# Reading a Binding Surface: A Minibinder on YedF

The surface covered here is a patchwork. Loops and strand edges offer small nonpolar spots, helices beside them add acidic side chains, and exposed backbone runs between. It belongs to YedF, a bacterial sulfurtransferase-like selenium metabolism protein, and the binder is an 89-residue minibinder.

Every structure and binding outcome below is computed, not measured, and may be wrong.

Target sequence: MADTIKSGPFVIVVNEDKMGRGNAELGAVLIKAFMHTLAGQTQKPDVMIFYNTGVKLTVQGSEVLEDLKQLEGEGVQLLVCGTCLNYFEVKDKLAAGVVSNMYDIVETMSSAGRLLVP

Starting binder sequence: SPNRVVLDLFLRARDGDRRVRFVFTRVDDRWARVTRSVTDDKGRTRTYERYVLINKGLKGFAPTKDYRLEYTVRRAPDGRLVVTLTVRQ

A model of the two together, with the target as the first chain:
Amino acid sequence: MADTIKSGPFVIVVNEDKMGRGNAELGAVLIKAFMHTLAGQTQKPDVMIFYNTGVKLTVQGSEVLEDLKQLEGEGVQLLVCGTCLNYFEVKDKLAAGVVSNMYDIVETMSSAGRLLVP
Amino acid sequence: SPNRVVLDLFLRARDGDRRVRFVFTRVDDRWARVTRSVTDDKGRTRTYERYVLINKGLKGFAPTKDYRLEYTVRRAPDGRLVVTLTVRQ
């Protein structure tokens, strides 16, 4: 039996707490809209990866925490860079996802069938 | 099978009974495919397929308001796919 997998795992990488370069204030509005829209879509990623300032979206007080918890509750695995959490001194405030490391992040990114960076 | 795990559950809920079936199939050392089927008490079935990372913690799914299913997917040292499932109310 032939089993053709067309796309493989779908991975979204969130490398900043804003969407797009240029105006940072607008970028902060856009990443919130991105997360809320994604939580409402039928097609969701298998994994979301957070590093750099993107980890700030996964901690207590984040305006997108409800959307991220909804995604996680629907089976999306959230990987959050531990080095980044430590750098910002917020590891004890992680509220969505699990702590990951750069080896896991790189291997997950490189084995994705589709990879999207907002 | 060392690369495939099937779990069948029957859940009695206030808004109707549910039959839930999971099929986990190993794809490689990092990924498994999970097929999750929920059949209601009228026989209607909805199926979702996803990729899950092996050895990467707990996954959650709430088929009804009365239940939450939580599971992990791991590889045993001998290569078998091992799935642990907890039913929470």
């Amino acid at each position: 039996m032939a089993d053709t997998i067309k796309s493989g795992p779908f991975v979204i990488v969130v490398n900043e707490d804003k969407m797009g370069r240029g105006n940072a204030e607008l970028g902060a509005v856009l990443i919130k809209a991105f997360m809320h829209t994604l939580a409402g879509q039928t097609q969701k990623p298998d994994v979301m990866i957070f590093y750099n300032t993107g980890v700030k979206l996964t901690v207590q007080g984040s305006e997108v925490l409800e959307d991220l918890k909804q995604l996680e509750g629907e089976g999306v695995q959230l990987l959050v860079c531990g080095t980044c959490l430590n750098y910002f001194e917020v590891k004890d405030k992680l509220a969505a996802g699990v702590v990951s490391n750069m080896y896991d992040i790189v291997e997950t990114m490189s084995s994705a069938g589709r990879l999207l960076v907002p | 099978s060392p690369n495939r795990v099937v779990l069948d559950l029957f859940l009695r809920a206030r808004d109707g009974d549910r039959r839930v079936r999971f099929v986990f199939t190993r794809v490689d050392d990092r990924w498994a495919r999970v097929t999750r089927s929920v059949t209601d008490d009228k026989g209607r079935t909805r199926t979702y397929e996803r990729y899950v990372l092996i050895n990467k913690g707990l996954k959650g799914f709430a088929p009804t308001k009365d239940y939450r299913l939580e599971y992990t997917v791991r590889r045993a040292p001998d290569g078998r796919l091992v799935v642990t499932l907890t039913v929470r109310q």

On the target, Pro9, Val47, Leu79 and Val98 are nonpolar, while Glu72, Glu74, Asp104 and Glu107 carry negative charge. In the starting binder, Trp31, Tyr51 and Leu53 lie on central strands, Arg30 and Lys56 sit in loops, and Lys59 begins a further strand. Each mutant is compared with the parent, the best design so far.

## 1. p.Trp31Gln

Binder Trp31 packs against target Pro9, Val11, Val47 and Thr108, and hydrogen-bonds to Ser111. What happens when this large aromatic becomes glutamine, which is smaller and polar?

The mutant is predicted to bind far more weakly, so the parent stays. The model finds no reliable placement for Gln31. Probably glutamine cannot replace the broad nonpolar face of tryptophan.

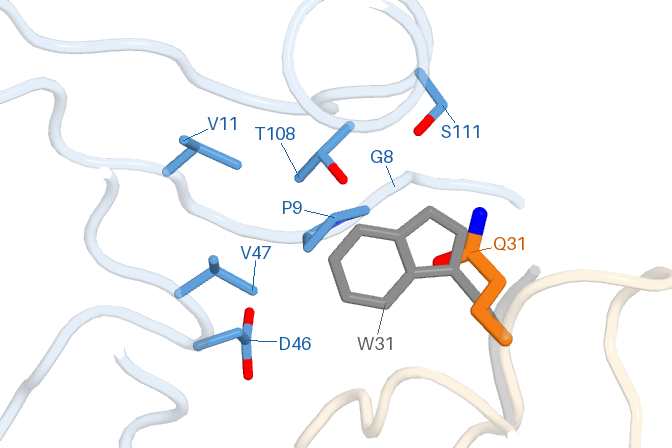
p.Trp31Gln near target Pro9, Val47, Thr108 and Ser111, with the old side chain gray, the new one orange and the target blue. These views use one predicted model apiece and draw its polar contacts as dashes; the text counts only contacts that most of the models share.

## 2. p.Arg30Asn/p.Arg33Pro/p.Lys59Leu/p.Phe61Leu

Arg30 forms a salt bridge with target Glu107 and hydrogen bonds to Thr108 and the backbone of Asp104. Lys59 packs on Gly75 and Gln77 and bonds to the backbone of Gly75. Arg33 and Phe61 only graze Ile5 and Gly73. How does the interface respond to all four changes?

Predicted affinity decreases greatly, and the parent is kept. No trustworthy pose emerges, so no single change can be blamed. Losing positive charge beside Glu107 may contribute.

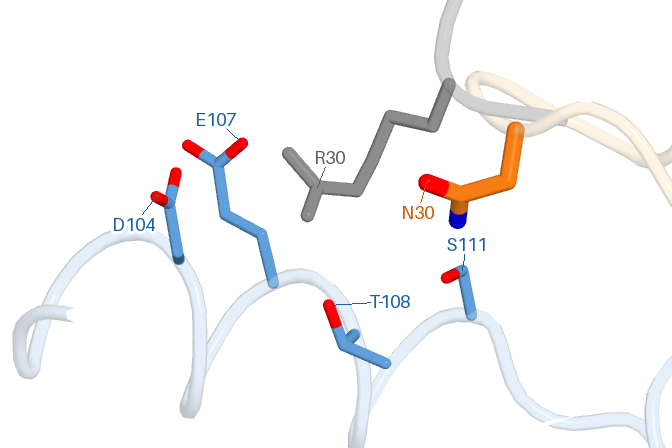
p.Arg30Asn, laid onto the earlier design's pose, near target Asp104, Glu107, Thr108 and Ser111.

## 3. p.Thr86Ala

Thr86 sits on the binder's last strand, with no lasting contact to the target. Does trimming it to alanine matter?

Predicted affinity is essentially unchanged, and the parent remains. Ala86 touches nothing on the target either, which likely explains the small effect.

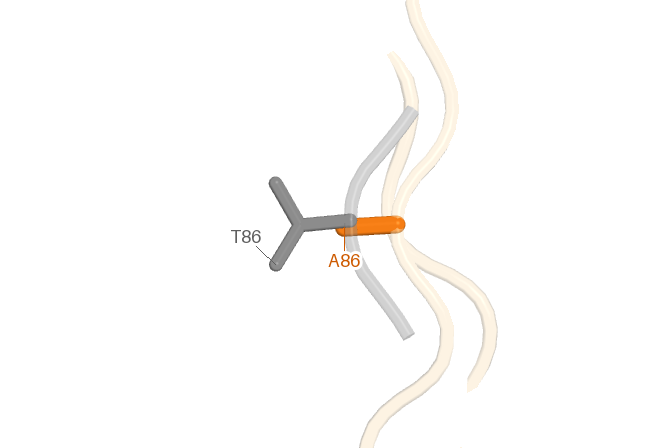
p.Thr86Ala, with no target residue close enough to be drawn.

## 4. p.Leu53Met/p.Lys56Glu/p.Lys59Val/p.Phe61Tyr

Leu53 packs on target Val47, Leu79 and Thr108, while its backbone hydrogen-bonds to Gln77. Lys56 pairs with Asp104, Lys59 still meets Gly75 and Gln77, and Phe61 brushes Gly73. What do these four changes do together?

This mutant is expected to have much reduced affinity, and it is not carried forward. Its interface cannot be placed with confidence. One plausible contributor is Lys56Glu, which puts a negative charge where a positive one faced Asp104, but the set doesn't separate the effects.

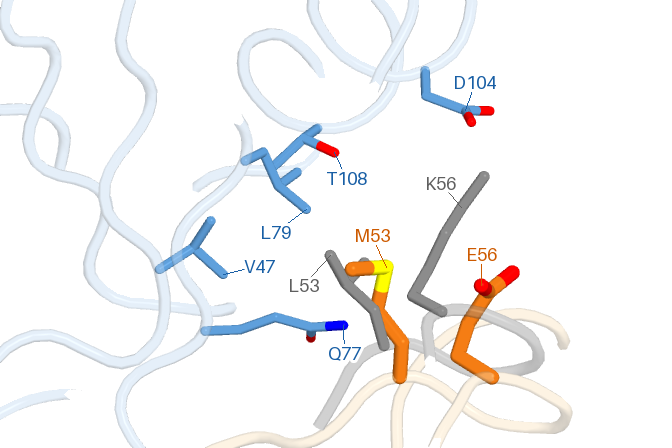
p.Leu53Met and p.Lys56Glu near target Val47, Gln77, Leu79, Asp104 and Thr108.

## 5. p.Trp31Leu/p.Val52Ile/p.Lys56Gly/p.Lys59Asn

Trp31 returns, this time becoming leucine: nonpolar, but smaller and not aromatic. Val52 lightly touches target Gln77, Lys56 pairs with Asp104, and Lys59 reaches Gly75 and Gln77. Where does this combination land?

It is predicted to bind far more weakly, leaving the parent in place. The new contacts are unresolved. Loss of tryptophan's aromatic bulk may again contribute, though three other changes accompany it.

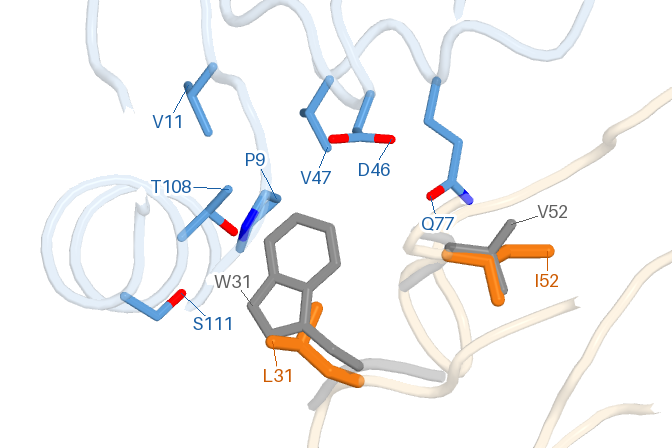
p.Trp31Leu and p.Val52Ile near target Pro9, Val47, Gln77, Thr108 and Ser111.

## 6. p.Ile54Leu/p.Gly57Leu/p.Thr86Ala

Neither Ile54 nor Gly57, both in a binder loop, has a lasting target contact, and nor does Thr86. What might two leucines and an alanine bring?

Predicted affinity increases, and this mutant becomes the parent. Leu57 now packs on target Val98, a nonpolar pairing that may help. Leu54 and Ala86 still touch nothing. Nearby, Arg50 gains Asp46, Lys56 gains Leu79 and Leu58 gains Gly75, while Lys59 loses Gln77. Thr86Ala alone made little difference, so the leucines are likelier contributors, but their shares are unknown.

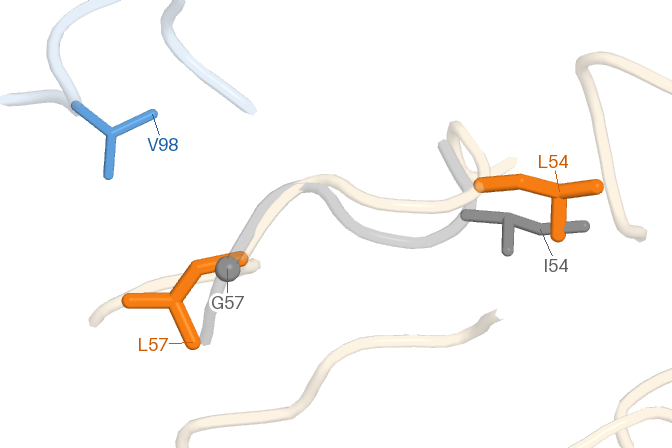
p.Gly57Leu and p.Ile54Leu near target Val98.

## 7. p.Arg26Leu/p.Glu49Asp/p.Leu58Arg/p.Gly60Lys

Arg26 and Glu49 make no lasting target contact. Leu58 packs on Gly75 and Gln77, and Gly60 skims Glu72 and Gly73. What follows from changing all four?

The mutant is predicted to bind more tightly and becomes the new parent. Lys60 packs on Glu72 and forms a salt bridge with it, a likely benefit of opposite charges. Arg58 barely meets Val98, Leu26 touches nothing, and Asp49 sits near the like-charged Asp3. Tyr51's backbone gains a bond to Gln77, and Val52 and Lys59 pack there too. In exchange, Arg36 loses its bond to Glu74's backbone, and Lys56 its packing on Leu79 and Asp104. The credit remains shared.

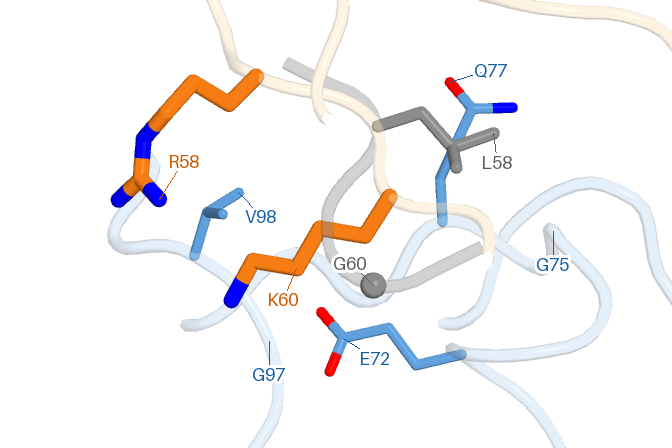
p.Gly60Lys and p.Leu58Arg near target Glu72, Gly75, Gln77 and Val98.

## 8. p.Arg33Phe/p.Tyr48Glu/p.Asp49Glu/p.Arg50Met

Arg33 grazes target Asp3 and Thr4, Tyr48 packs on Glu74, and Asp49 lies against Asp3. Arg50 packs on Asp46 and Val76, and its side chain bonds to Pro45's backbone. What do these replacements do?

Predicted affinity falls sharply, and the parent holds. No dependable pose shows the new contacts. Tyr48Glu would bring a negative charge towards Glu74, a possible but unisolated cause.

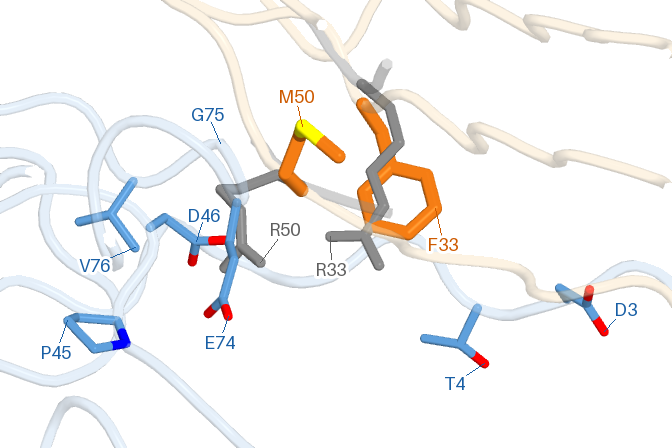
p.Arg50Met and p.Arg33Phe near target Asp3, Pro45, Asp46, Glu74 and Val76.

## 9. p.Tyr51Met

Tyr51 packs on target Gly8, Pro9 and Asp46, while its backbone bonds to Asp46 and Gln77. If methionine takes its place, what changes?

The mutant is expected to have reduced affinity, so the parent remains. Met51 keeps the packing and the Asp46 bond, but the Gln77 bond disappears. Arg50 also loses Val76, and Leu53 loses Leu79. The missing aromatic ring is a plausible reason.

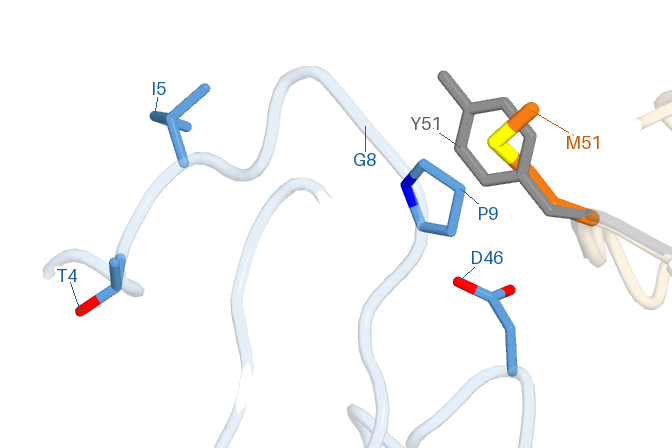
p.Tyr51Met near target Gly8, Pro9 and Asp46.

## 10. p.Arg30Asn/p.Asp49Lys/p.Leu57His/p.Phe61Ile

Arg30 pairs with target Glu107, and Asp49 sits by Asp3. Leu57 packs on Val98 and Ser100, and Phe61 on Glu74. How does the interface fare when all four change?

It is predicted to bind far more weakly, and the parent is retained. The replacements have no clear placement. Histidine is more polar than the leucine beside Val98, which may hurt, but the changes cannot be separated.

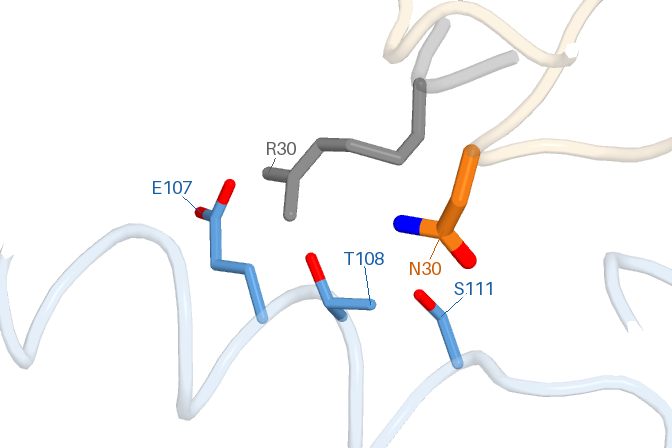
p.Arg30Asn near target Glu107, Thr108 and Ser111.

## 11. p.Arg30Asn/p.Arg46Asn/p.Lys60Gln

Three positive residues become neutral. Arg30 pairs with target Glu107, Lys60 pairs with Glu72, and Arg46 only brushes Glu74. What is the cost or gain?

Predicted affinity decreases, and the parent carries on. Asn30 packs on Ser111, Asn46 makes no lasting contact, and Gln60 still packs on and hydrogen-bonds to Glu72. Trp31 gains Val11. The lost charge pairs probably matter, though not separately measurable here.

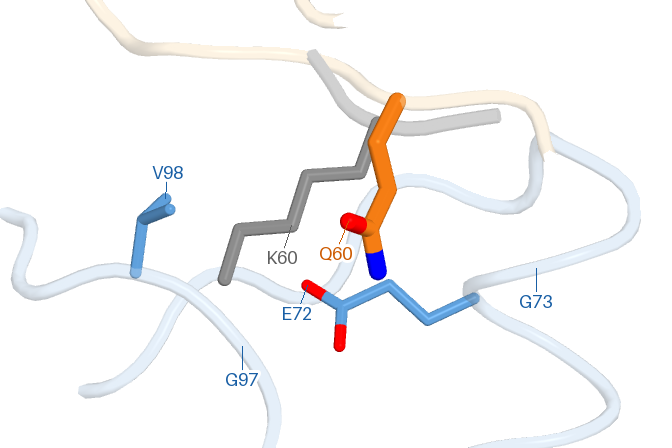
p.Lys60Gln near target Glu72, Gly73, Gly97 and Val98.

## 12. p.Arg33Pro/p.Arg50His/p.Leu53Met/p.Phe61Ile

Arg33 lightly touches target Asp3 and Thr4. Arg50 bonds to Pro45's backbone and packs on Asp46 and Val76, Leu53 packs on Val47, Leu79 and Thr108, and Phe61 packs on Glu74. What becomes of this group?

The mutant is predicted to bind much more weakly and is set aside. With no reliable pose, the contacts cannot say which change matters most.

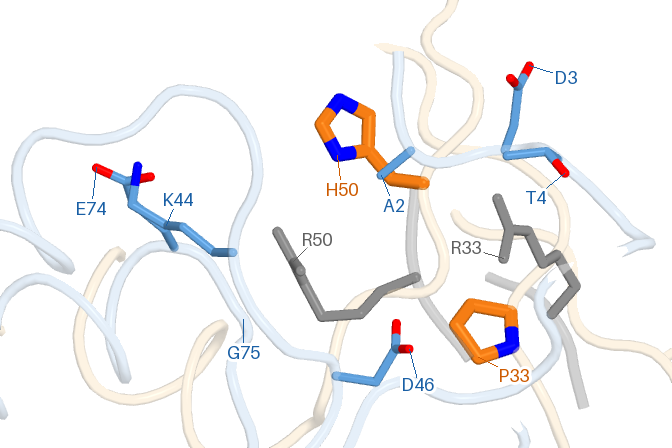
p.Arg50His and p.Arg33Pro, laid onto the earlier design's pose, near target Asp3, Thr4, Asp46 and Glu74.

## 13. p.Arg36Ile

Arg36, on a binder strand, only skims target Glu74 and Gly75. What if it becomes nonpolar isoleucine?

Predicted affinity increases, making this mutant the parent. Yet Ile36 has no lasting target contact, Arg50 loses Val76 and Leu53 loses Leu79. The contacts don't explain the gain.

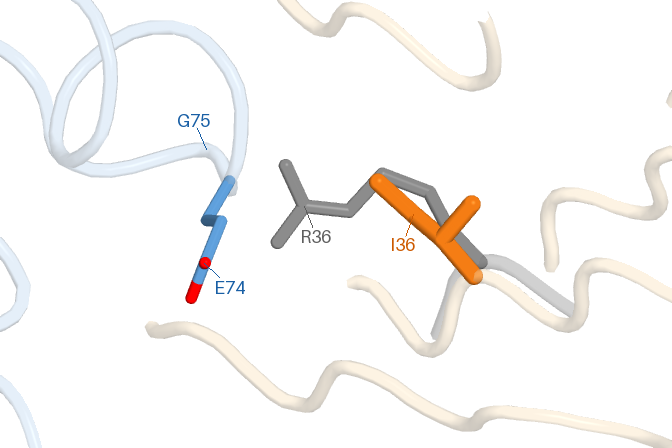
p.Arg36Ile near target Glu74 and Gly75.

## 14. p.Arg50His

In the current parent, Arg50 packs on target Gly75, and its side chain bonds to Glu74's backbone. Does histidine alter the balance?

Predicted affinity barely moves, and the parent stays. His50 keeps both contacts and adds a hydrogen bond to Asp46, while Arg30 gains Ser111. Retained polar contact may explain the tolerance.

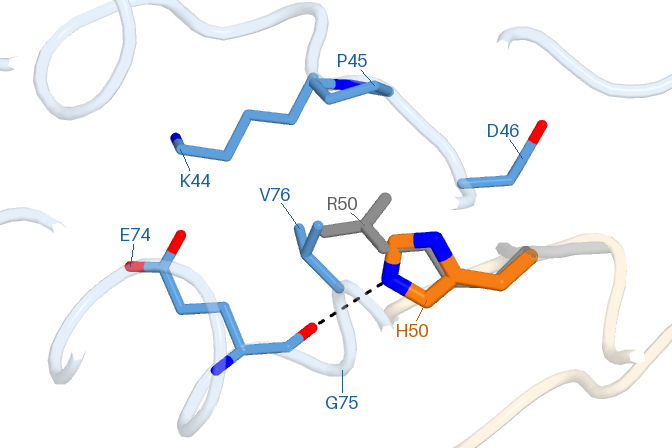
p.Arg50His near target Asp46, Glu74 and Gly75.

## 15. p.Arg50Phe/p.Arg58Leu/p.Lys60Gly/p.Phe61Leu

Arg50 still meets Glu74 and Gly75, Arg58 grazes Val98, Lys60 pairs with Glu72, and Phe61 packs on Glu74. What do four less polar or smaller residues do?

This mutant is expected to have greatly reduced affinity, so it goes no further. Its contacts are unresolved. Lys60Gly removes the charge facing Glu72, one possible factor among four.

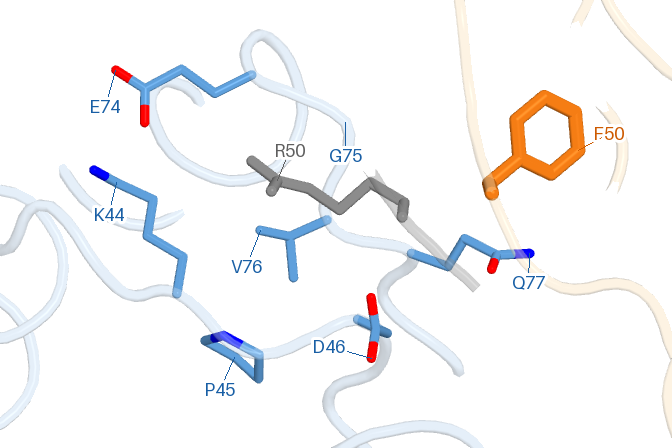
p.Arg50Phe near target Asp46, Glu74, Gly75 and Val76.

## 16. p.Phe61Leu

Phe61 packs on target Glu74. How does leucine compare when it is the only change?

It is predicted to bind more weakly, and the parent is kept. Leu61 still packs on Glu74, while Arg30 gains Ser111 and Leu53 gains Leu79. The contact list alone doesn't account for the loss; the missing aromatic ring may.

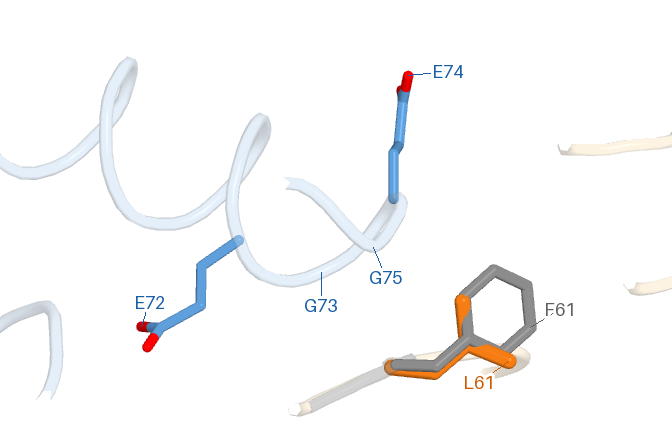
p.Phe61Leu near target Glu72, Gly73, Glu74 and Gly75.

## 17. p.Trp31Arg/p.Asp49Glu/p.Arg58Met/p.Ala62Arg

Trp31 packs on target Pro9, Val47 and Thr108 and bonds to Ser111. Asp49 and Arg58 skim Asp46 and Val98. Ala62 packs on Gly73, and their backbones share a hydrogen bond. What results from these changes?

Predicted affinity drops steeply, and the parent stands. No pose is dependable. Swapping an aromatic for a charged residue near Pro9 and Val47 probably hurts, but Ala62Arg and the others may contribute.

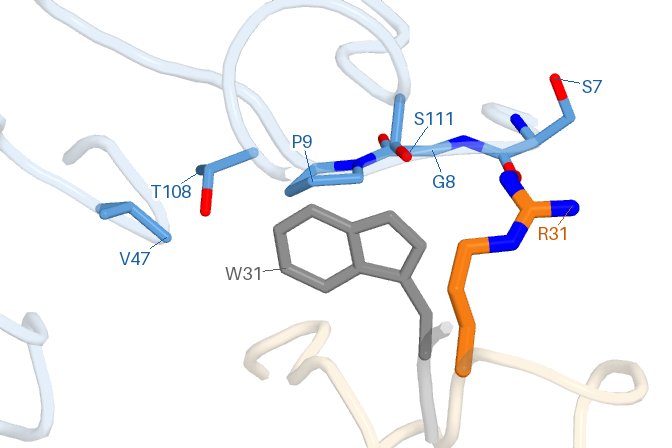
p.Trp31Arg near target Pro9, Val47, Thr108 and Ser111.

## The resulting design

The best design is the mutant from trial 13, which combines the changes of trials 6, 7 and 13. It is predicted to bind far more tightly than the starting design.

Final binder sequence: SPNRVVLDLFLRARDGDRRVRFVFTLVDDRWARVTISVTDDKGRTRTYDRYVLLNKLRKKFAPTKDYRLEYTVRRAPDGRLVVTLAVRQ

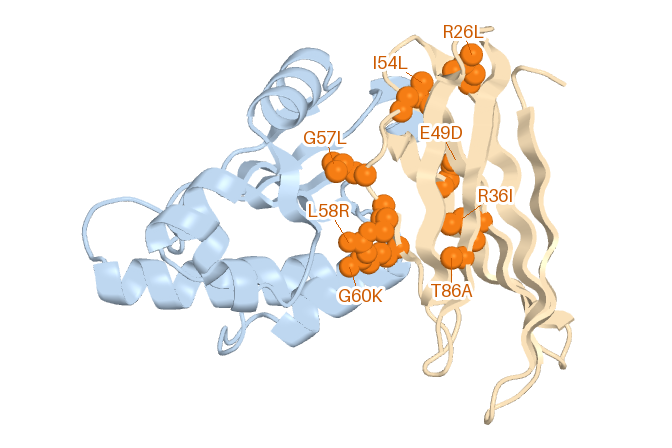
The whole final complex, with the target pale blue, the binder pale orange and the side chains that differ from the start shown as orange spheres.

## What this target wants from a binder

The predictions favor an aromatic core. Trp31 suits the patch around Pro9, Val47 and Thr108: glutamine alone is much worse, and leucine and arginine appear only in failing sets. Tyr51 and Phe61 also look better than the methionine and leucine tested singly.

Around this core, the predictions favor positive charge facing the acidic residues, with Lys60 near Glu72 the clearest case and Arg30 near Glu107 a less certain one. At position 50, a polar side chain able to hydrogen-bond seems sufficient, since arginine and histidine score alike. Leucine at 57 fits beside Val98, though its benefit was never isolated. Leu53 and Ala62 also contact the target, but were changed only in groups.

What the predictions disfavor is shrinking the aromatics or stripping away positive charge near Glu72. Glutamate at 48 or 56, close to target acids, and proline at 33 are also suspect, but only from combined changes. Finally, Arg36Ile is a reminder that a predicted gain can come without a visible new contact.